# Substitutions in a minibinder against cytochrome c

The surface that this minibinder covered on its target, a cytochrome c from Chromatiales, ran from a basic end to an acidic one. Target residues Arg85, Arg95 and Arg102 lay at one end, near a glycine-rich loop, with Glu110, Glu114, Gln117 and Glu121 toward the other. Between them, Val78, Met81 and Phe106 formed a hydrophobic patch.

Target sequence: MRLSMLVILMGLCVLPAQAQPPAPPPDHRQMVEMPELQRELLRQEMQEHLIAYQRILDHLSRGEIAEAGDFAEQTMGVSTMGKHREITQGMGPGRFMPAGMRQMAFTMHETASEFAQVAQEEDMPKALRALHELTSTCVGCHMSFRTR

Starting binder: MLYNPDMTEDEKAALYEYLEEEFFKFAIKLKLKYKKAIRKALKNGDKKAAEEALKKLNELEKQKAEDQKKLEELADNPEEFQKLFEEFKKEFA

A model of the two together, with the target as the first chain:
Amino acid sequence: MRLSMLVILMGLCVLPAQAQPPAPPPDHRQMVEMPELQRELLRQEMQEHLIAYQRILDHLSRGEIAEAGDFAEQTMGVSTMGKHREITQGMGPGRFMPAGMRQMAFTMHETASEFAQVAQEEDMPKALRALHELTSTCVGCHMSFRTR
Amino acid sequence: MLYNPDMTEDEKAALYEYLEEEFFKFAIKLKLKYKKAIRKALKNGDKKAAEEALKKLNELEKQKAEDQKKLEELADNPEEFQKLFEEFKKEFA
Repeated sequence: MRLSMLVILMGLCVLPAQAQPPAPPPDHRQMVEMPELQRELLRQEMQEHLIAYQRILDHLSRGEIAEAGDFAEQTMGVSTMGKHREITQGMGPGRFMPAGMRQMAFTMHETASEFAQVAQEEDMPKALRALHELTSTCVGCHMSFRTR
Repeated sequence: MLYNPDMTEDEKAALYEYLEEEFFKFAIKLKLKYKKAIRKALKNGDKKAAEEALKKLNELEKQKAEDQKKLEELADNPEEFQKLFEEFKKEFA
């Protein structure tokens, strides 16, 4: 009698199942298919760019405008194009991108290098406008494409 | 890396990606060089230097747009892509 009551009580505590969470809103971004190596390399590069962006802002917050530019070139600029070529034997993530996404990636590298050049002028308003152009390339790609 | 008629299809695809990246890298570096020259000329009040650099930038953008169209048509032909890229470099050397 005691054991049967305990089982019933435990059963009653489990009977109300939690409702499924609401379905997420539709994702209208274009899915981009790529092999796992290239997808992981791209994911890691996106994390590196976010860390780099944080450091750029840190330099700017200290008034180190030219240093922010030098760092942006080193981490995101044109000089970083093709960085995955050796590990992928020429089959980098870009090979699997739609043409529009690949052009946005080239534009990101260009705007990062333009920010680096503008930053050498030591003019904070100009540097922030160039950084906004770089940021816009990031937002544009992220609002249009997904890899998961 | 240079075109070789004995390349596998995978090697040709890798060559195409290399050539495309190098083409855009070269074109972007030139664009930034001309933009920097324009900014310096304007800062110095040198209107003629600004106009000359702008003319070079416009010529580069026109030729880049024409060649980019051809590159899209040459996706399976890295030999012709390599020739196009060498001519582009020669014109803007």

The 93-residue binder laid its first helix across this surface, and substitutions fell in that helix unless noted. All structures and outcomes here came from computational prediction and assessment of the interface, not from measurement. Each trial modified the reference, the best design so far, which was initially the starting binder.

## Trial 1: F24P, K25E, K31R, K35L

Binder Phe24 had rested on target Gln103 and Phe106, and Lys25 on target Val78 and Met81, while Lys31 and Lys35 paired with target Glu110 and Glu114. The variant badly underperformed the reference in silico and could not be placed reliably. Proline may have disrupted the helix, although its effect was not isolated.

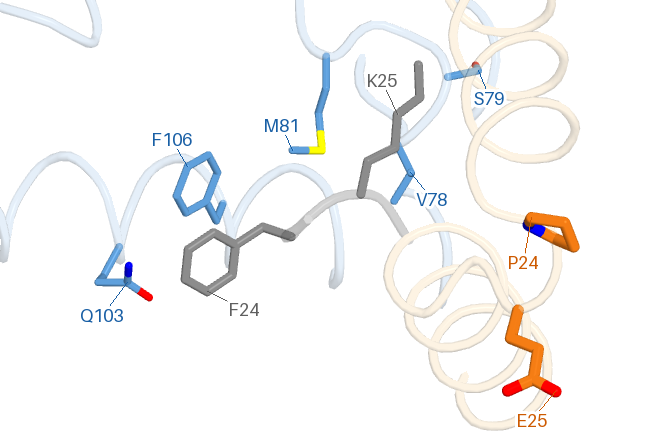
K25E and F24P on the earlier pose near target Val78, Met81 and Phe106, with old side chains gray, new ones orange and target residues blue. These views use one predicted model apiece and draw its polar contacts as dashes; a bond that most other predictions lack is treated as absent in the text.

## Trial 2: E22Q, K25R

Binder Glu22 had formed a salt bridge with target Arg85, and Lys25 lay against target Val78 and Met81. In silico, this pair underperformed. The binder shifted, with Arg25 hydrogen-bonding to the target backbone at Ser79 and Met81 and Gln22 making no lasting contact. Those bonds perhaps failed to repay the lost charge pairing.

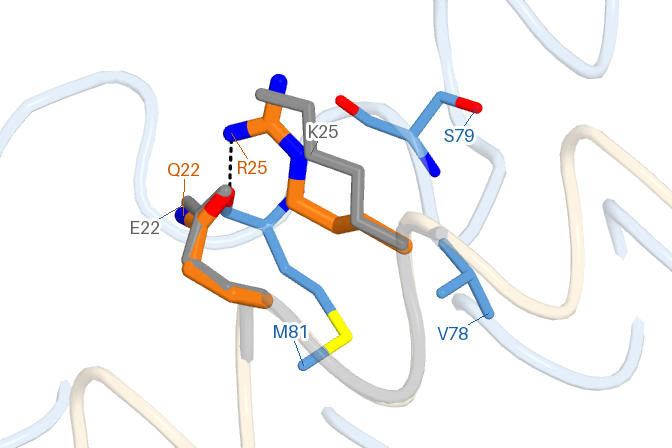
K25R and E22Q near target Val78, Ser79 and Met81, with the old binder overlaid on the new pose.

## Trial 3: E20P, K25N, L32V, K36R

Binder Glu20 had contacted target Arg102 and Phe106, Lys25 the hydrophobic patch, Leu32 target Glu114, and Lys36 target Gln117. The set underperformed by a wide margin in silico. No dependable pose emerged, plausibly because proline both removed a salt bridge and interrupted the helix's backbone hydrogen bonds.

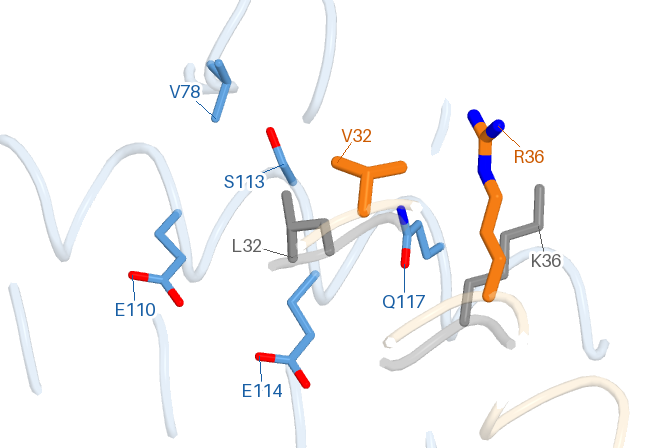
L32V and K36R on the earlier pose, near target Glu114 and Gln117.

## Trial 4: E17D, E20K, F24V, K31E

Binder Glu17 had touched target Arg95, and Phe24 target Phe106, while Glu20 and Lys31 paired with target Arg102 and Glu110. Together, the substitutions underperformed severely in silico. In an altered pose, Asp17 and Lys20 lost contact, Val24 met target Val78, and Glu31 hydrogen-bonded to target Gln117. The charge reversals probably turned attraction into repulsion.

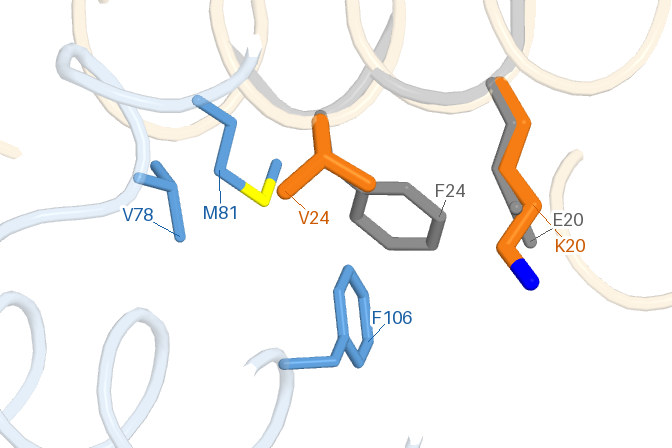
F24V and E20K near target Val78, Met81 and Phe106, with the old binder overlaid on the new pose.

## Trial 5: K29N, L32K

Binder Lys29 had leaned on target Val78, and Leu32 on target Glu114. This variant greatly underperformed in silico. Asn29 made no stable contact, Lys32 lay against target Gln117, and packing on target Glu110 loosened. More polar side chains may have covered this stretch poorly.

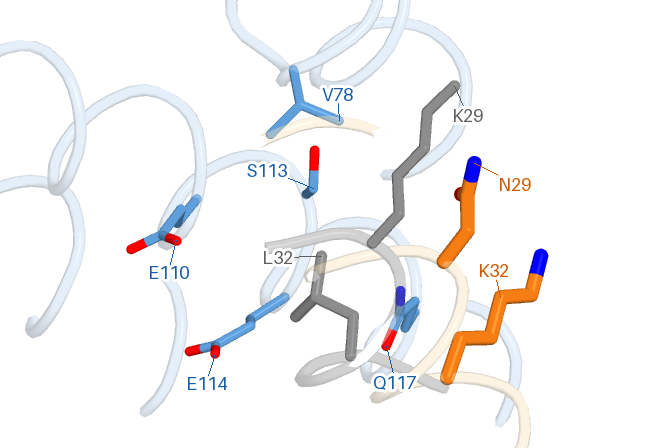
L32K and K29N near target Val78, Glu114 and Gln117.

## Trial 6: A27Y, I28H, K47D, K55E

Binder Ile28 had nestled among target Val78, Phe106 and Glu110, whereas Ala27 and the second helix's Lys47 and Lys55 had no regular partners. In silico, the combination underperformed heavily. Of the new residues, only His28 touched the target, at Val78 and Ser113. A polar ring possibly suited the patch less than an aliphatic side chain.

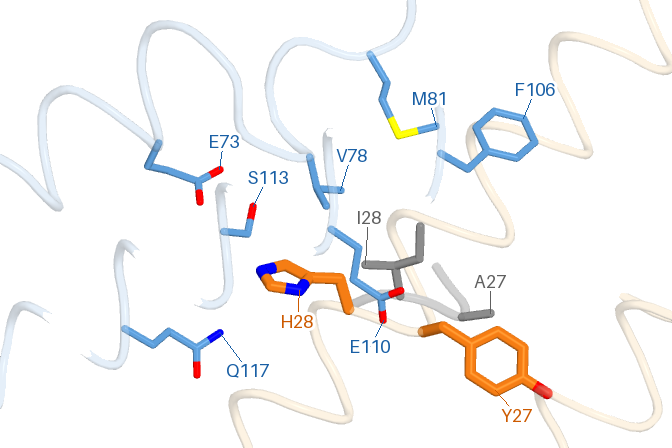
I28H and A27Y near target Val78, Phe106, Glu110 and Ser113.

## Trial 7: E17I, K25R, K29F, K35F

Binder Glu17 had met target Arg95, Lys25 and Lys29 shared target Val78, and Lys35 paired with target Glu114. The result underperformed sharply in silico. The pose changed, the new hydrophobic residues at most grazed the target, and Arg25 approached the like-charged target Arg85. The added nonpolar surface apparently found nowhere to bury itself.

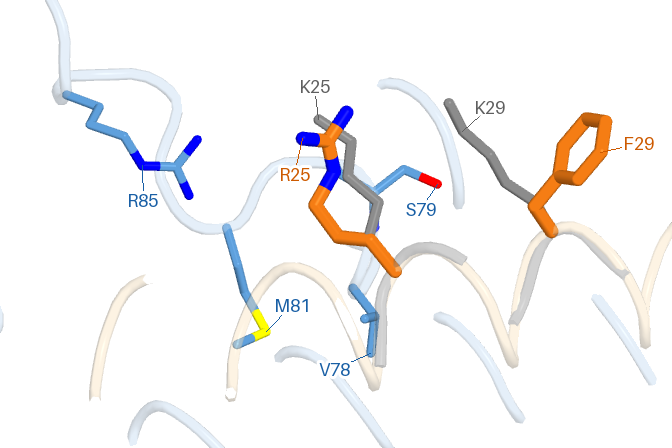
K25R and K29F near target Val78 and Arg85, with the old binder overlaid on the new pose.

## Trial 8: A14E, E17R, F24L, L32V

Binder Ala14, Glu17, Phe24 and Leu32 had touched target Gly90, Arg95, Phe106 and Glu114, respectively. Their replacements underperformed drastically in silico, leaving the binder's placement uncertain. Repulsion between Arg17 and target Arg95 could have contributed, as could losing the aromatic ring at binder position 24.

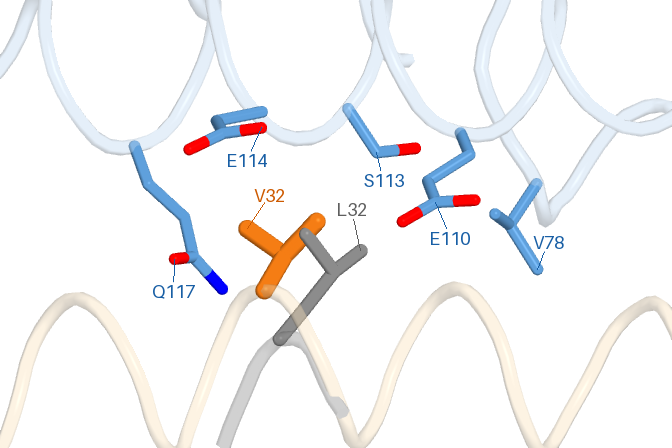
L32V on the earlier pose, near target Ser113, Glu114 and Gln117.

## Trial 9: A13D, E20Q, K25Y, K36D

Binder Ala13 had brushed target Arg95, Glu20 paired with target Arg102, Lys25 covered the hydrophobic patch, and Lys36 met target Gln117. The variant underperformed in silico. Asp13, Tyr25 and Asp36 kept the same partners, but Gln20 offered Arg102 only a hydrogen bond and left target Phe106. Neutralizing that acid was a plausible cost.

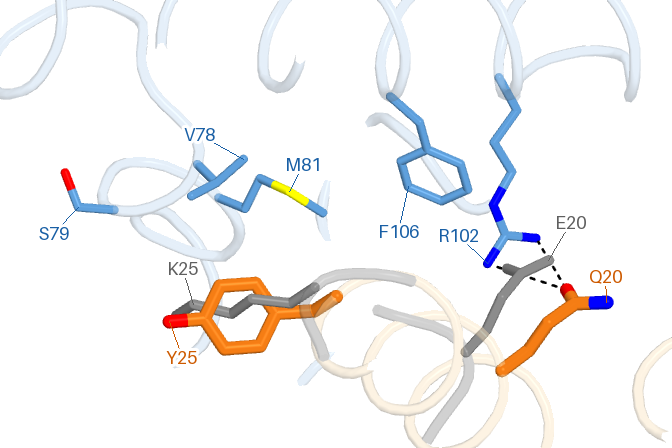
K25Y and E20Q near target Val78, Met81 and Arg102.

## Trial 10: A14V, E21D

Binder Ala14 had sat against target Gly90, and Glu21 had paired with target Arg85. In silico, the variant roughly matched the reference, which was retained. Val14 kept its contact, and Asp21 bridged target Arg85 and Arg102, but binder Glu22 lost its salt bridge. Gain and loss may have cancelled.

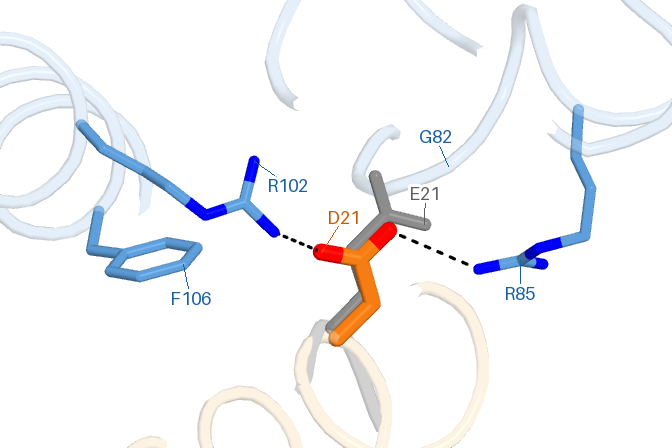
E21D near target Arg85 and Arg102.

## Trial 11: K25I, I28F, K29F, L32Y

Binder Lys25, Ile28 and Lys29 had surrounded target Val78, with Leu32 on target Glu114. This set underperformed by a large margin in silico. It yielded no trustworthy pose, so crowding by the new aromatic rings remained only a conjecture.

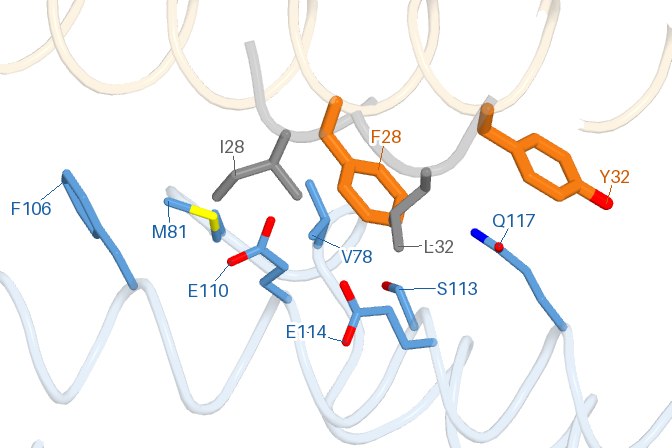
I28F and L32Y near target Val78, Phe106 and Glu114.

## Trial 12: A13E, E21K

Binder Ala13 had skimmed target Arg95, while Glu21 formed a salt bridge with target Arg85. The pair strongly underperformed in silico. In a different pose, Glu13 paired with Arg95, and Lys21 settled on target Val78 and Met81. A positive charge facing Arg85 likely disfavored the original arrangement.

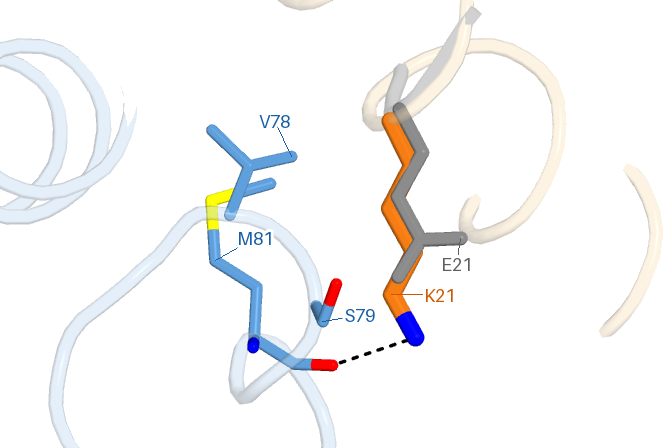
E21K near target Val78 and Met81, with the old binder overlaid on the new pose.

## Trial 13: E17Q, K29R

Binder Glu17 had rested against target Arg95, and Lys29 against target Val78. The variant outperformed the reference in silico, and both substitutions were carried forward. Those contacts persisted, while Gln17 added a hydrogen bond to the backbone of target Gly92. Binder Ala13 gained packing on target Met91, and Leu32 a backbone hydrogen bond to target Gln117, although Arg39 lost its pairing with target Glu114. An amide, which both donates and accepts hydrogen bonds, may have suited the target's loop, but neither substitution was tested alone.

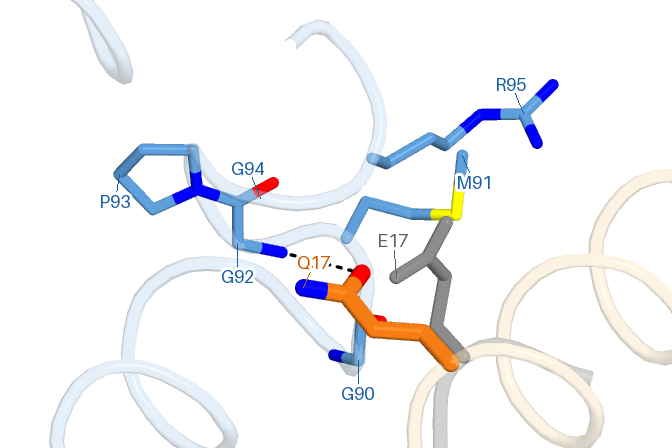
E17Q near target Met91, Gly92 and Arg95.

## Trial 14: E20R, K25P, I28T, R29D

Binder Glu20 had paired with target Arg102, while Lys25, Ile28 and Arg29 gathered around target Val78. Against the new reference, these substitutions underperformed severely in silico. No reliable placement was found. Charge repulsion at Arg102 and a mid-helix proline were both likely liabilities.

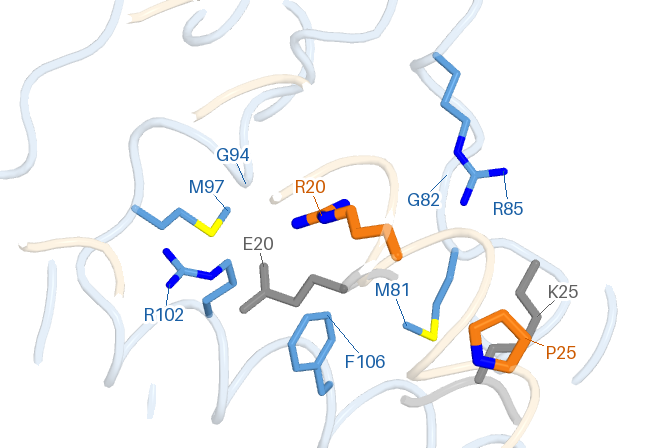
E20R and K25P on the earlier pose, near target Met81, Arg85 and Arg102.

## Trial 15: R29A, L32F, K35H, R39Y

Binder Arg29 had touched target Val78, and Leu32 target Ser113, Glu114 and Gln117, while Lys35 and Arg39 paired with target Glu114 and Glu121. In silico, the variant underperformed badly. Phe32 kept its neighbors, but Ala29 and His35 disengaged, and Tyr39 merely brushed target Lys126. Removing positive charge opposite the acidic end probably hurt.

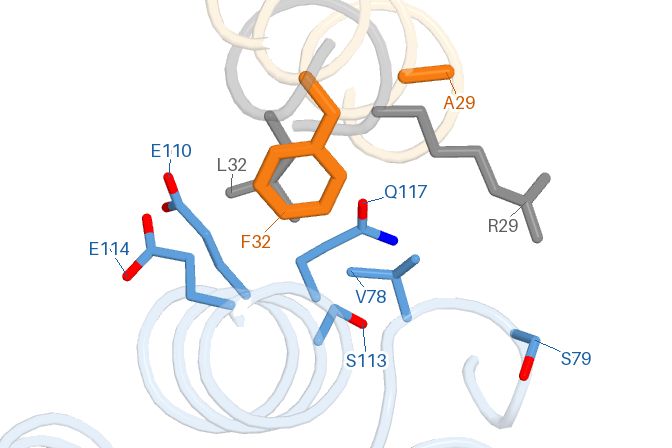
L32F and R29A near target Val78, Glu114 and Gln117.

## Trial 16: I28V, R39K, K64R, L71V

Binder Ile28 had contacted target Val78 and Glu110, and Arg39 target Gln117 and Glu121. Lys64 and Leu71, in the binder's second helix, had no consistent target partners. This combination outperformed in silico and became the reference. Val28 preserved its packing, Lys39 kept the Glu121 salt bridge, Arg64 formed a new one with Glu110, and Val71 stayed uninvolved. Binder Phe24 also reached target Val78 and Met81, while Arg29 left Val78. The smaller valine may have let the helix settle as arginine recruited the second helix, though their contributions could not be separated.

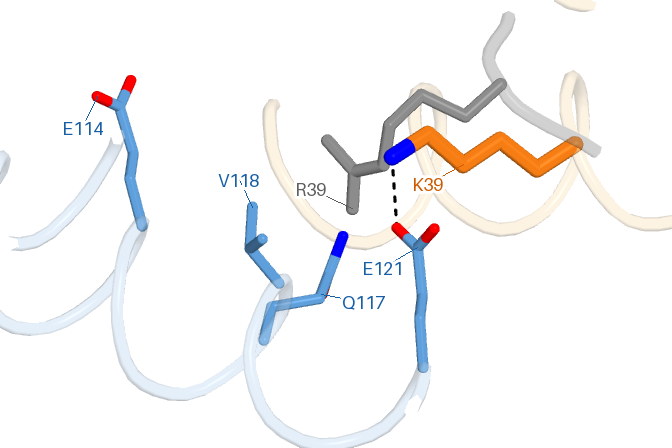
R39K near target Gln117 and Glu121.

## Trial 17: A14L, E21R, K39A, R64A

Binder Ala14 had touched target Gly90, while Glu21, Lys39 and Arg64 paired with target Arg85, Glu121 and Glu110, respectively. The variant greatly underperformed in silico, and its pose was unresolved. Losing complementary charges at both ends of the site was a likely cause.

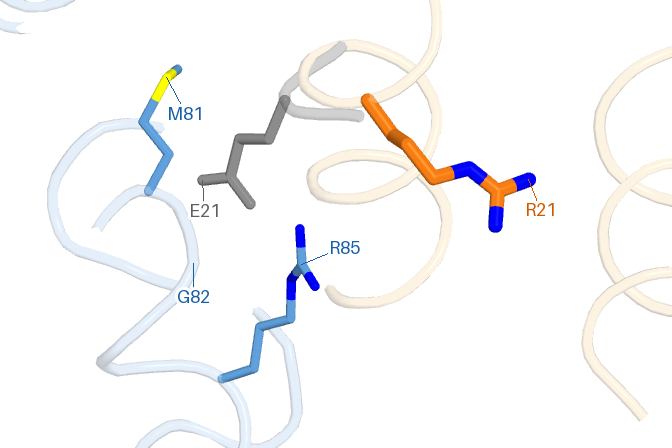
E21R on the earlier pose, near target Met81, Gly82 and Arg85.

## Trial 18: D10E, K25R, R29E, K39D

Binder Asp10 had grazed target Met91, Lys25 lay on target Val78 and Met81, Arg29 hydrogen-bonded to target Ser79, and Lys39 paired with target Glu121. In silico, these substitutions underperformed heavily. The binder moved, and none of the new residues held a contact. Repulsion between Asp39 and Glu121 may have helped displace it.

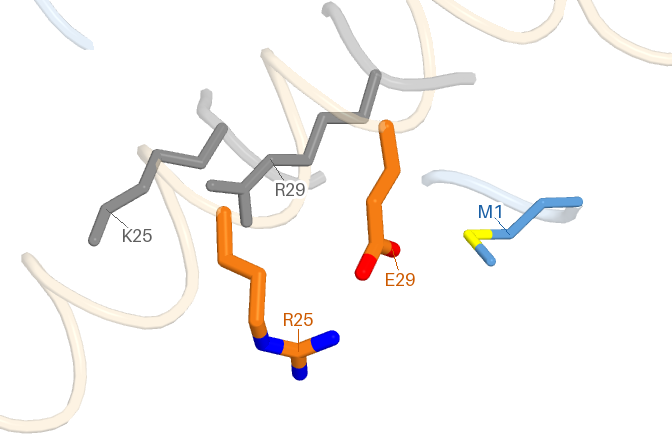
K25R and R29E with target Met1, showing the old binder overlaid on the new pose.

## The resulting design and what the predictions favor

The best design came from trial 16, carried E17Q, I28V, K29R, R39K, K64R and L71V, and far outperformed the starting binder in silico, with a confidently predicted interface.

Final binder: MLYNPDMTEDEKAALYQYLEEEFFKFAVRLKLKYKKAIKKALKNGDKKAAEEALKKLNELEKQRAEDQKKVEELADNPEEFQKLFEEFKKEFA

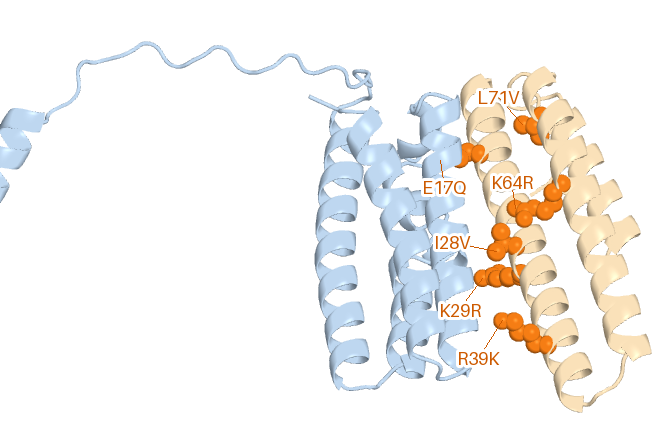
The final complex, with the target pale blue, the binder pale orange and side chains that differ from the start as orange spheres.

The predictions favored a helix whose chemistry complemented each part of the site. Acids at binder positions 20, 21 and 22 faced target Arg102 and Arg85, while basic residues at 31, 39 and 64 faced target Glu110, Glu114 and Glu121. Between them, binder Phe24, a long side chain at 25 and a compact aliphatic one at 28 covered the hydrophobic patch. Binder Gln17 engaged the target's loop backbone, and Leu32 lay along target Ser113, Glu114 and Gln117.

Because substitutions always came in groups, these preferences were inferences. The predictions favored avoiding prolines in the contact helix, reversal or removal of paired charges, polar residues at binder position 28, and aromatic replacements along positions 29 to 39.